# Mutating a nanobody against Pars_1056

The target was the UPF0282 protein Pars_1056 from Pyrobaculum arsenaticum.

Target sequence: MEILPVGEESLGVRSMCLYVETRDVRILFDAGVSLAPRRFGLPPHPRELERARSVRGEIVRLAQQADIITVSHYHRDHFTPWYPSVYMATDGETYKKVYGGKKVLMKSPADLNWSQRRRHYGLAKALQEAGAKAVYADGGEWRIGGTVIRASPPLWHGPAGSKTGRVIAFAVSDGEERLVFVPDVEGPVEPEPVAFLEEVKPTVVVVGGPPTYLGWELERALQRLTEIIDIGPHTLVLAHHLLRDLAWREKIEAVLQRAEKRGVRVATYAGLLGRKDELLEAMRRDLYAAEPAAAQPAEEGIDEGD

Starting nanobody, numbered sequentially rather than by an antibody scheme: QVQLVESGGALVQPGGSLRLSCAASGFTFSEYAMRWYRQAPGKEREWVAGISSGGSYTSYEDSVKGRFTISRDDARNTVYLQMNSLKPEDTAVYYCAAYRYDSSGSYYDYWGQGTQVTVSS

The predicted pose of the binder on its target:
Amino acid sequence: MEILPVGEESLGVRSMCLYVETRDVRILFDAGVSLAPRRFGLPPHPRELERARSVRGEIVRLAQQADIITVSHYHRDHFTPWYPSVYMATDGETYKKVYGGKKVLMKSPADLNWSQRRRHYGLAKALQEAGAKAVYADGGEWRIGGTVIRASPPLWHGPAGSKTGRVIAFAVSDGEERLVFVPDVEGPVEPEPVAFLEEVKPTVVVVGGPPTYLGWELERALQRLTEIIDIGPHTLVLAHHLLRDLAWREKIEAVLQRAEKRGVRVATYAGLLGRKDELLEAMRRDLYAAEPAAAQPAEEGIDEGD
Amino acid sequence: QVQLVESGGALVQPGGSLRLSCAASGFTFSEYAMRWYRQAPGKEREWVAGISSGGSYTSYEDSVKGRFTISRDDARNTVYLQMNSLKPEDTAVYYCAAYRYDSSGSYYDYWGQGTQVTVSS
């Protein structure tokens, strides 16, 4: 099993896009990238815009090699939109290059709020126009040669009842490695994502970590992360929300110490690539302070949903 | 009381090297990003390089990448510009500036008086 990080906050953008290849199948998880339209009262810096375009280019390239593309939920950093967007680095044709002719495993539209339902409707129409083969994946299983792909039932995006809604996780087994992709569970906070992981017994976990820069539910998230370490994967990838905070390592120090004692490698996407973390959104004030920004394109009224 | 004082400007031959220094006083240096600007005769002042507070992010104007290196020493309240492989086009007055952005997106800046760099045969 080969694992290639594509986009994440440690690579300078909002994303969890991950490319996984087995002998039997090539999977692109959540082919999305976006930028926060406002952080610290500031729009994206030119360096963030440049990085989003670079990550979008990689998403397009890898999507063309993929057999299967996932949509874990209907937040814009987790799929490719059918319309041009500066902050998602798309033109009106990008979605065809990503989804054209692909099998798409996507979350069911059940229990979506109004904005997510609208995004689901637009994406479903765009997938049909692109000739994609879309399937609602919740709780499903697919066998492709020696590779098994399994989708979780819906899981909470953070605390139960949150307006952020629900996501699905994906497990991929090739007989030797078992990877679980658990996006946007914000830790997790709820026990159900851990229960899914305990059932799968993964060797690699890729999880959307807690939003440490917001500070709430952190104690519950740290407990869940300890439980995940105790399952015994060889690698825990902590991704996404926590990487919007320059102080994230200090806020999860107890988890890092337990992982070390248990021989569990903890990494970011940048760490898997042998690169330093480049937390450009968290550094937005520093970017503006060190480097002047010329007039920038803006996208007002964009619902980030995240 | 805020002061930024540049030094190290000189006359140098093409291909030579210089190190500029900017000593700061009268504010909390570690909270500010530092920038170098330059202004050639008859031209607008242009940004050359910058370094974040804490030093974790550096950036350079394209024409100086690979030749210039910005660094800071917070214990001495000083920012540096190491300039290698100097070209006649680098001839300018070089200015040090300090920048900080607040949570509302407003900024605060301080400027030095400049130091002359001349690259000529």

All structures and binding outcomes described here were computed, not measured.

## CDR2 beside target Met283 and Asp286

The first mutant, S56Y, was predicted to bind about as well as the starting nanobody, which remained the baseline. In CDR2, Ser56 had only grazed target Lys276 and Met283. The tyrosine lay against Met283 and hydrogen-bonded to target Asp286. An aromatic ring is a natural partner for methionine, but these added contacts brought no evident advantage.

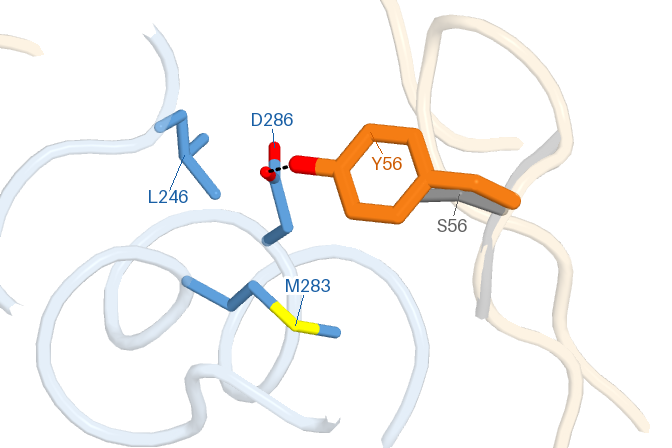
S56Y near target Leu246, Met283 and Asp286, with the old side chain gray, the new one orange and target residues blue. Dashes in these pictures mark polar contacts in a single prediction; the description keeps to bonds found in a majority of the models.

G54Y likewise made little difference to the calculation and was not kept. Gly54 had lacked a lasting contact, whereas the tyrosine reached the hydrophobic side chains of target Leu246 and Met283. The neighboring binder residue, Ser53, also gained hydrogen bonds to target Asp286. Here too, a larger interface did not mean better predicted binding.

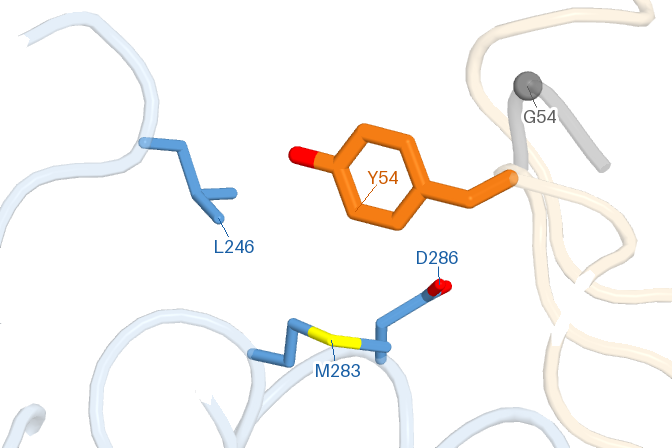
G54Y beside target Leu246, Met283 and Asp286.

## The CDRs along the target helix and the Phe40 loop

The double mutant A33S and R100T was probably a poorer predicted binder and was set aside. In CDR1, Ala33 had rested against Ala289 and Ala290 of a target helix, and serine did the same. In CDR3, Arg100 had made no consistent contact, while threonine just reached target Ala289. A hydroxyl may have been ill suited to a surface of methyl groups, although the two mutations were not separated.

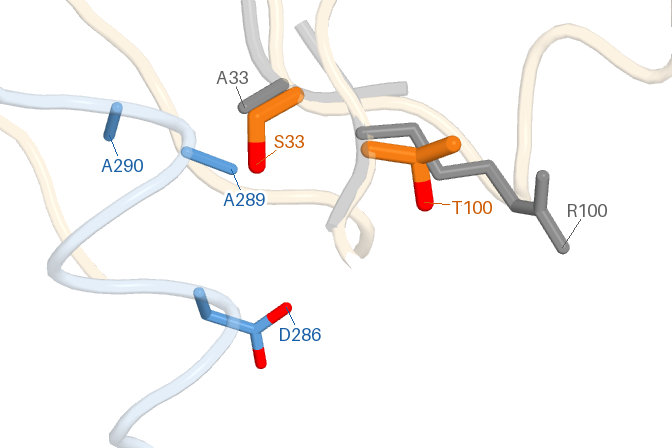
A33S and R100T with target Asp286, Ala289 and Ala290.

A mutant combining S53R, R100Y, S103E and S104E was predicted to bind better and became the baseline. Ser53 had scarcely met target Asp286, but the longer, positively charged arginine formed a salt bridge with it, despite also approaching the like charge of target Arg285. In CDR3, position 100 still had no stable partner. Positions 103 and 104 kept their faint contacts with target Phe40 and Gly41, and 103 also with Arg285. The salt bridge was the most plausible source of the gain, but S53R was never tested alone.

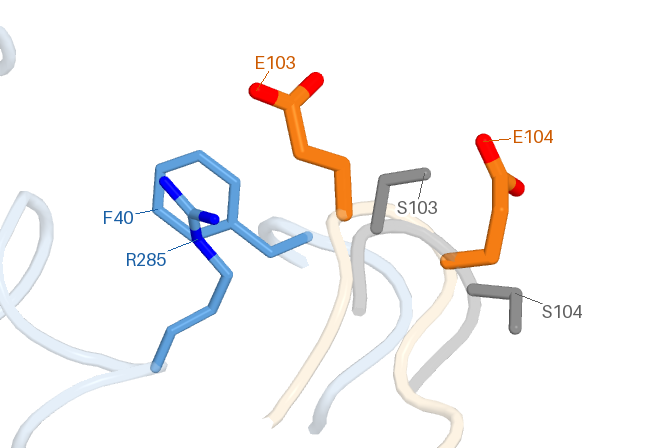
S103E and S104E near target Phe40 and Arg285.

E104S with Y108F was neither favored nor disfavored by the calculation, so the baseline stood. Serine at 104 skimmed target Phe40 and Gly41 as glutamate had, and neither aromatic residue at CDR3 position 108 engaged the target. The negative charge at 104 therefore seemed dispensable.

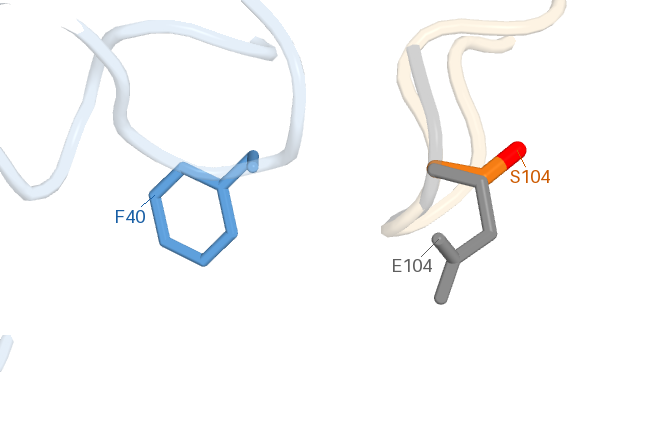
E104S next to target Phe40.

The combination of A33T, E104S and S106T was predicted to bind far worse and was discarded. The contacts did not explain the drop: Thr33 sat against target Ala289 and Ala290 as alanine had, position 104 stayed marginal, and CDR3 position 106 remained unengaged. Since E104S had just been tolerated, suspicion fell on the threonines. A branched, polar side chain at 33 may have fitted poorly against the helix, consistent with the probable loss in the mutant containing Ser33.

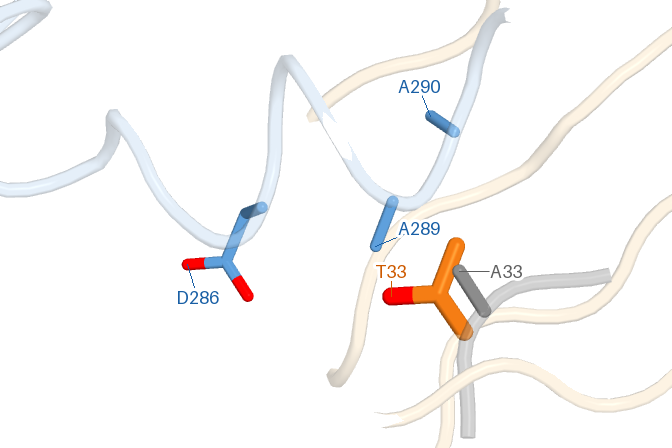
A33T with target Asp286, Ala289 and Ala290.

## The framework near target Arg47 and CDR1 at target Ala289

K65R alone was level with the baseline by the score and was not adopted. Framework Lys65 had made no regular contact, while arginine came close to target Arg47, a pairing of positive charges that offered no obvious attraction. Elsewhere, binder Ser52 gained packing against target Asp286, and binder Ser59 lost its packing against target Glu291.

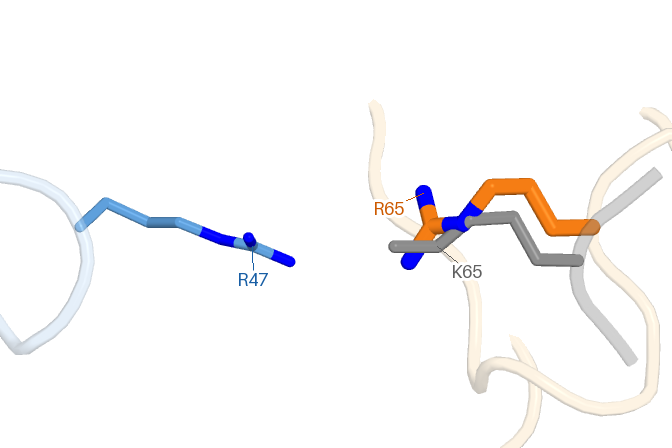
K65R and target Arg47.

The single mutation A33G gave a comparable predicted binder, again leaving the baseline unchanged. Removing the methyl group reduced the packing on target Ala289 and Ala290 to a light touch on Ala289, while binder Ser52 settled against target Asp286. Position 33 thus appeared to tolerate a smaller residue more readily than a larger, polar one.

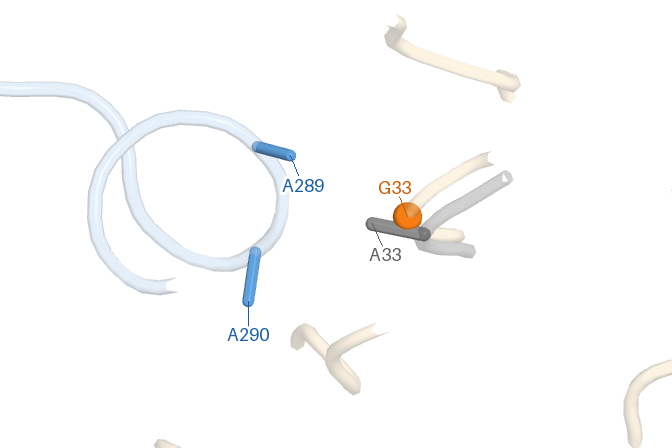
A33G opposite target Ala289 and Ala290.

Together, E31D, S56T and E104S were slightly favored by the calculation, and all three entered the baseline. Neither acidic residue at CDR1 position 31 held a contact. Thr56 brushed target Met283 as serine had, and position 104 stayed at the fringe of target Phe40 and Gly41. Nothing in these contacts accounted for the small gain.

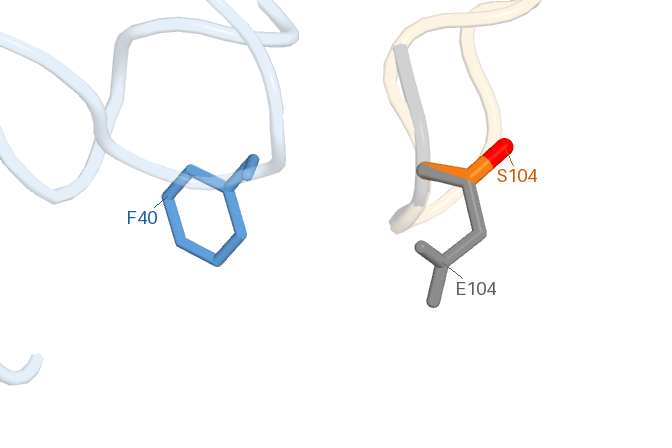
E104S beside target Phe40.

Pairing K65R with S106T left predicted binding essentially unchanged, and the pair was not retained. Arg65 again approached target Arg47, and neither serine nor threonine at 106 found a partner. Thr106 was apparently acceptable in this background, which strengthened the inference that Thr33 had caused the earlier large loss.

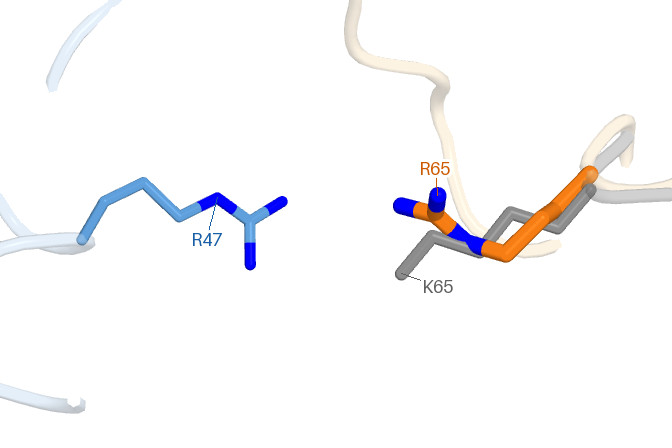
K65R shown with target Arg47.

The mutant carrying A33G, K65R and S106K was slightly superior by the score and became the baseline. As before, Gly33 gave up most of alanine's contact with the helix, Arg65 lay near target Arg47, and binder Ser52 gained packing against target Asp286. Lys106, like the serine it replaced, had no persistent contact. A33G and K65R had each been neutral in an earlier background, so the gain could have come from the lysine or from the combination.

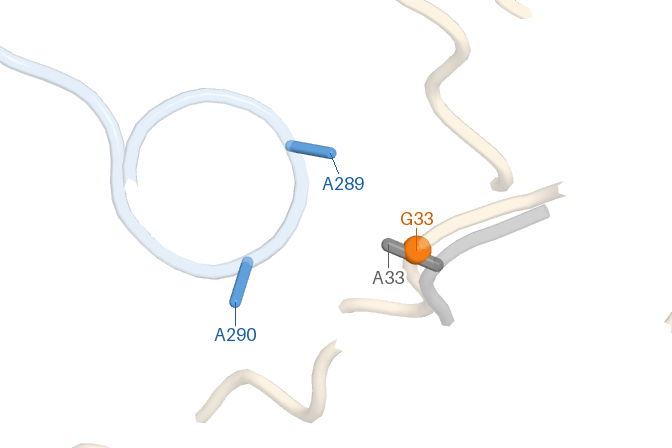
A33G facing target Ala289 and Ala290.

## The rim of the interface

D31E, T58K and E61A together were predicted to bind about as well as the baseline, which was kept. None of these positions, in CDR1, CDR2 and the framework respectively, engaged the target before or after. Making the binder more positive at these sites seemed to matter little.

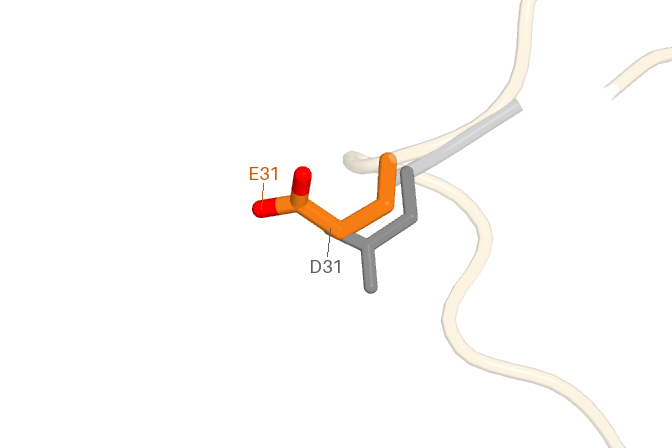
D31E, with no target residue near enough to draw.

The triple mutant D31E, S104T and K106T was a far poorer predicted binder and was dropped. In the baseline, only Ser104 among these residues had even grazed the target, at Phe40 and Gly41. The mutant could not be placed reliably on the target, so its contacts could not be interpreted. Because Glu31 had just been tolerated, the CDR3 mutations were the likelier cause. Threonine branches close to the backbone, and one on each side of binder Gly105 may have disturbed that residue's backbone hydrogen bond to target Phe40.

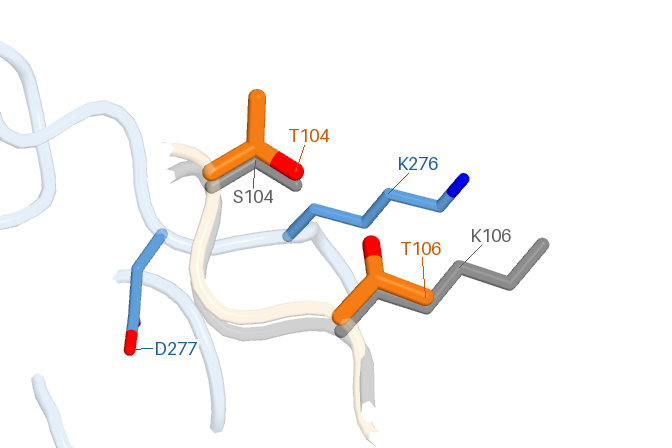
S104T and K106T with target Lys276 and Asp277, the old binder superimposed on the new pose.

The calculation was indifferent to D31E with E61K, and the baseline stayed. Neither position made a steady contact in either form, although binder Tyr101 gained a backbone hydrogen bond to target Arg285. Position 61 had now accepted negative, neutral and positive side chains.

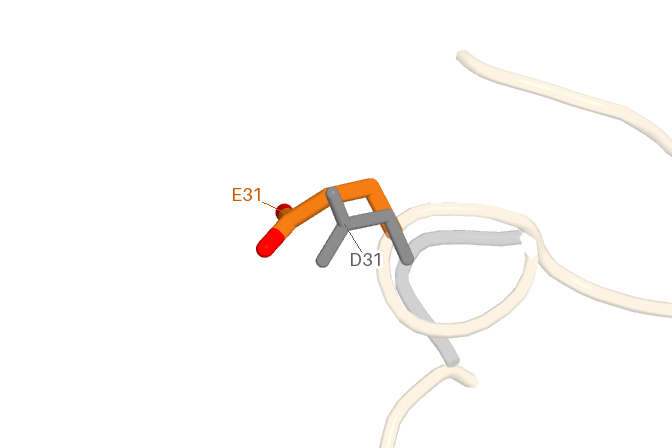
The D31E site, with no target residue within drawing range.

Combining D31E, G54S and K106T gave a mutant that was strongly disfavored by the calculation and was not carried forward. Positions 31 and 54 remained unengaged, but the nanobody adopted a different pose, in which Thr106 hydrogen-bonded to target Lys276. That bond belonged to another arrangement and could not be counted as an addition to the old interface. K106T was shared with the preceding large loss, suggesting that lysine mattered in this background. However, K106T was never isolated, and Thr106 had been tolerated when position 33 was alanine.

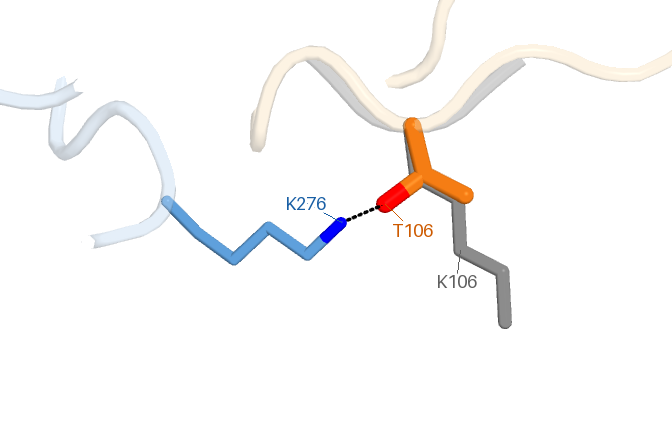
K106T with target Lys276, the old binder overlaid on the new pose.

## The interface as a whole

The best design was the baseline established by A33G, K65R and S106K. It also carried E31D, S53R, S56T, R100Y and S103E, with position 104 back at serine. It was predicted to bind far better than the starting nanobody, and its interface was modelled with confidence.

Final sequence: QVQLVESGGALVQPGGSLRLSCAASGFTFSDYGMRWYRQAPGKEREWVAGISRGGTYTSYEDSVRGRFTISRDDARNTVYLQMNSLKPEDTAVYYCAAYYYDESGKYYDYWGQGTQVTVSS

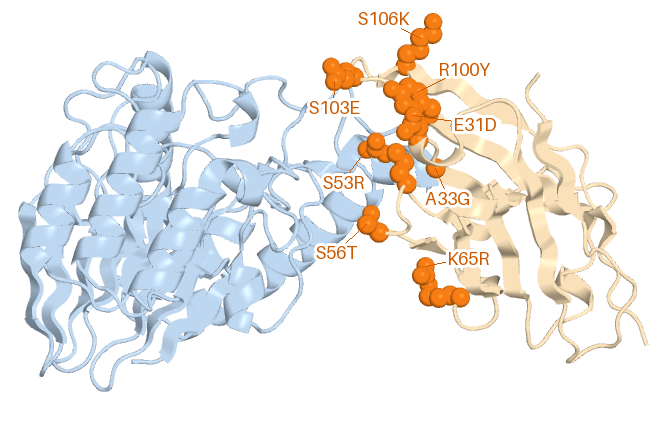
The final complex, with the target pale blue, the binder pale orange and side chains that differ from the start as orange spheres.

The predictions favored a binder that covered the target from Arg285 to Pro292 with aromatic side chains and hydrogen-bond donors. Binder Arg35 bonded to the backbone of target Tyr288 and Ala289, binder Trp47 bonded to that of Ala290, and both lay against target Pro292. Binder Tyr57 and Ser59 hydrogen-bonded to target Glu291, with Tyr57 also bonding to target Arg47. In CDR3, Tyr99 covered target Ala289, Tyr101 met target Leu42, Arg285, Tyr288 and Ala289, and Gly105 paired with the backbone of target Phe40. These binder residues were never mutated, so their importance was inferred from contacts alone.

Around that core, the favored designs had arginine at 53 to pair with target Asp286, serine beside it at 52, glycine or alanine at 33, and, in the best case, lysine at 106. Tyrosine at 54 or 56 and changes of charge at 61 offered no predicted benefit. The calculations argued against threonine, and perhaps serine, at 33, and against threonines flanking Gly105 in the final background, although each of these cautions came from mutants with several mutations.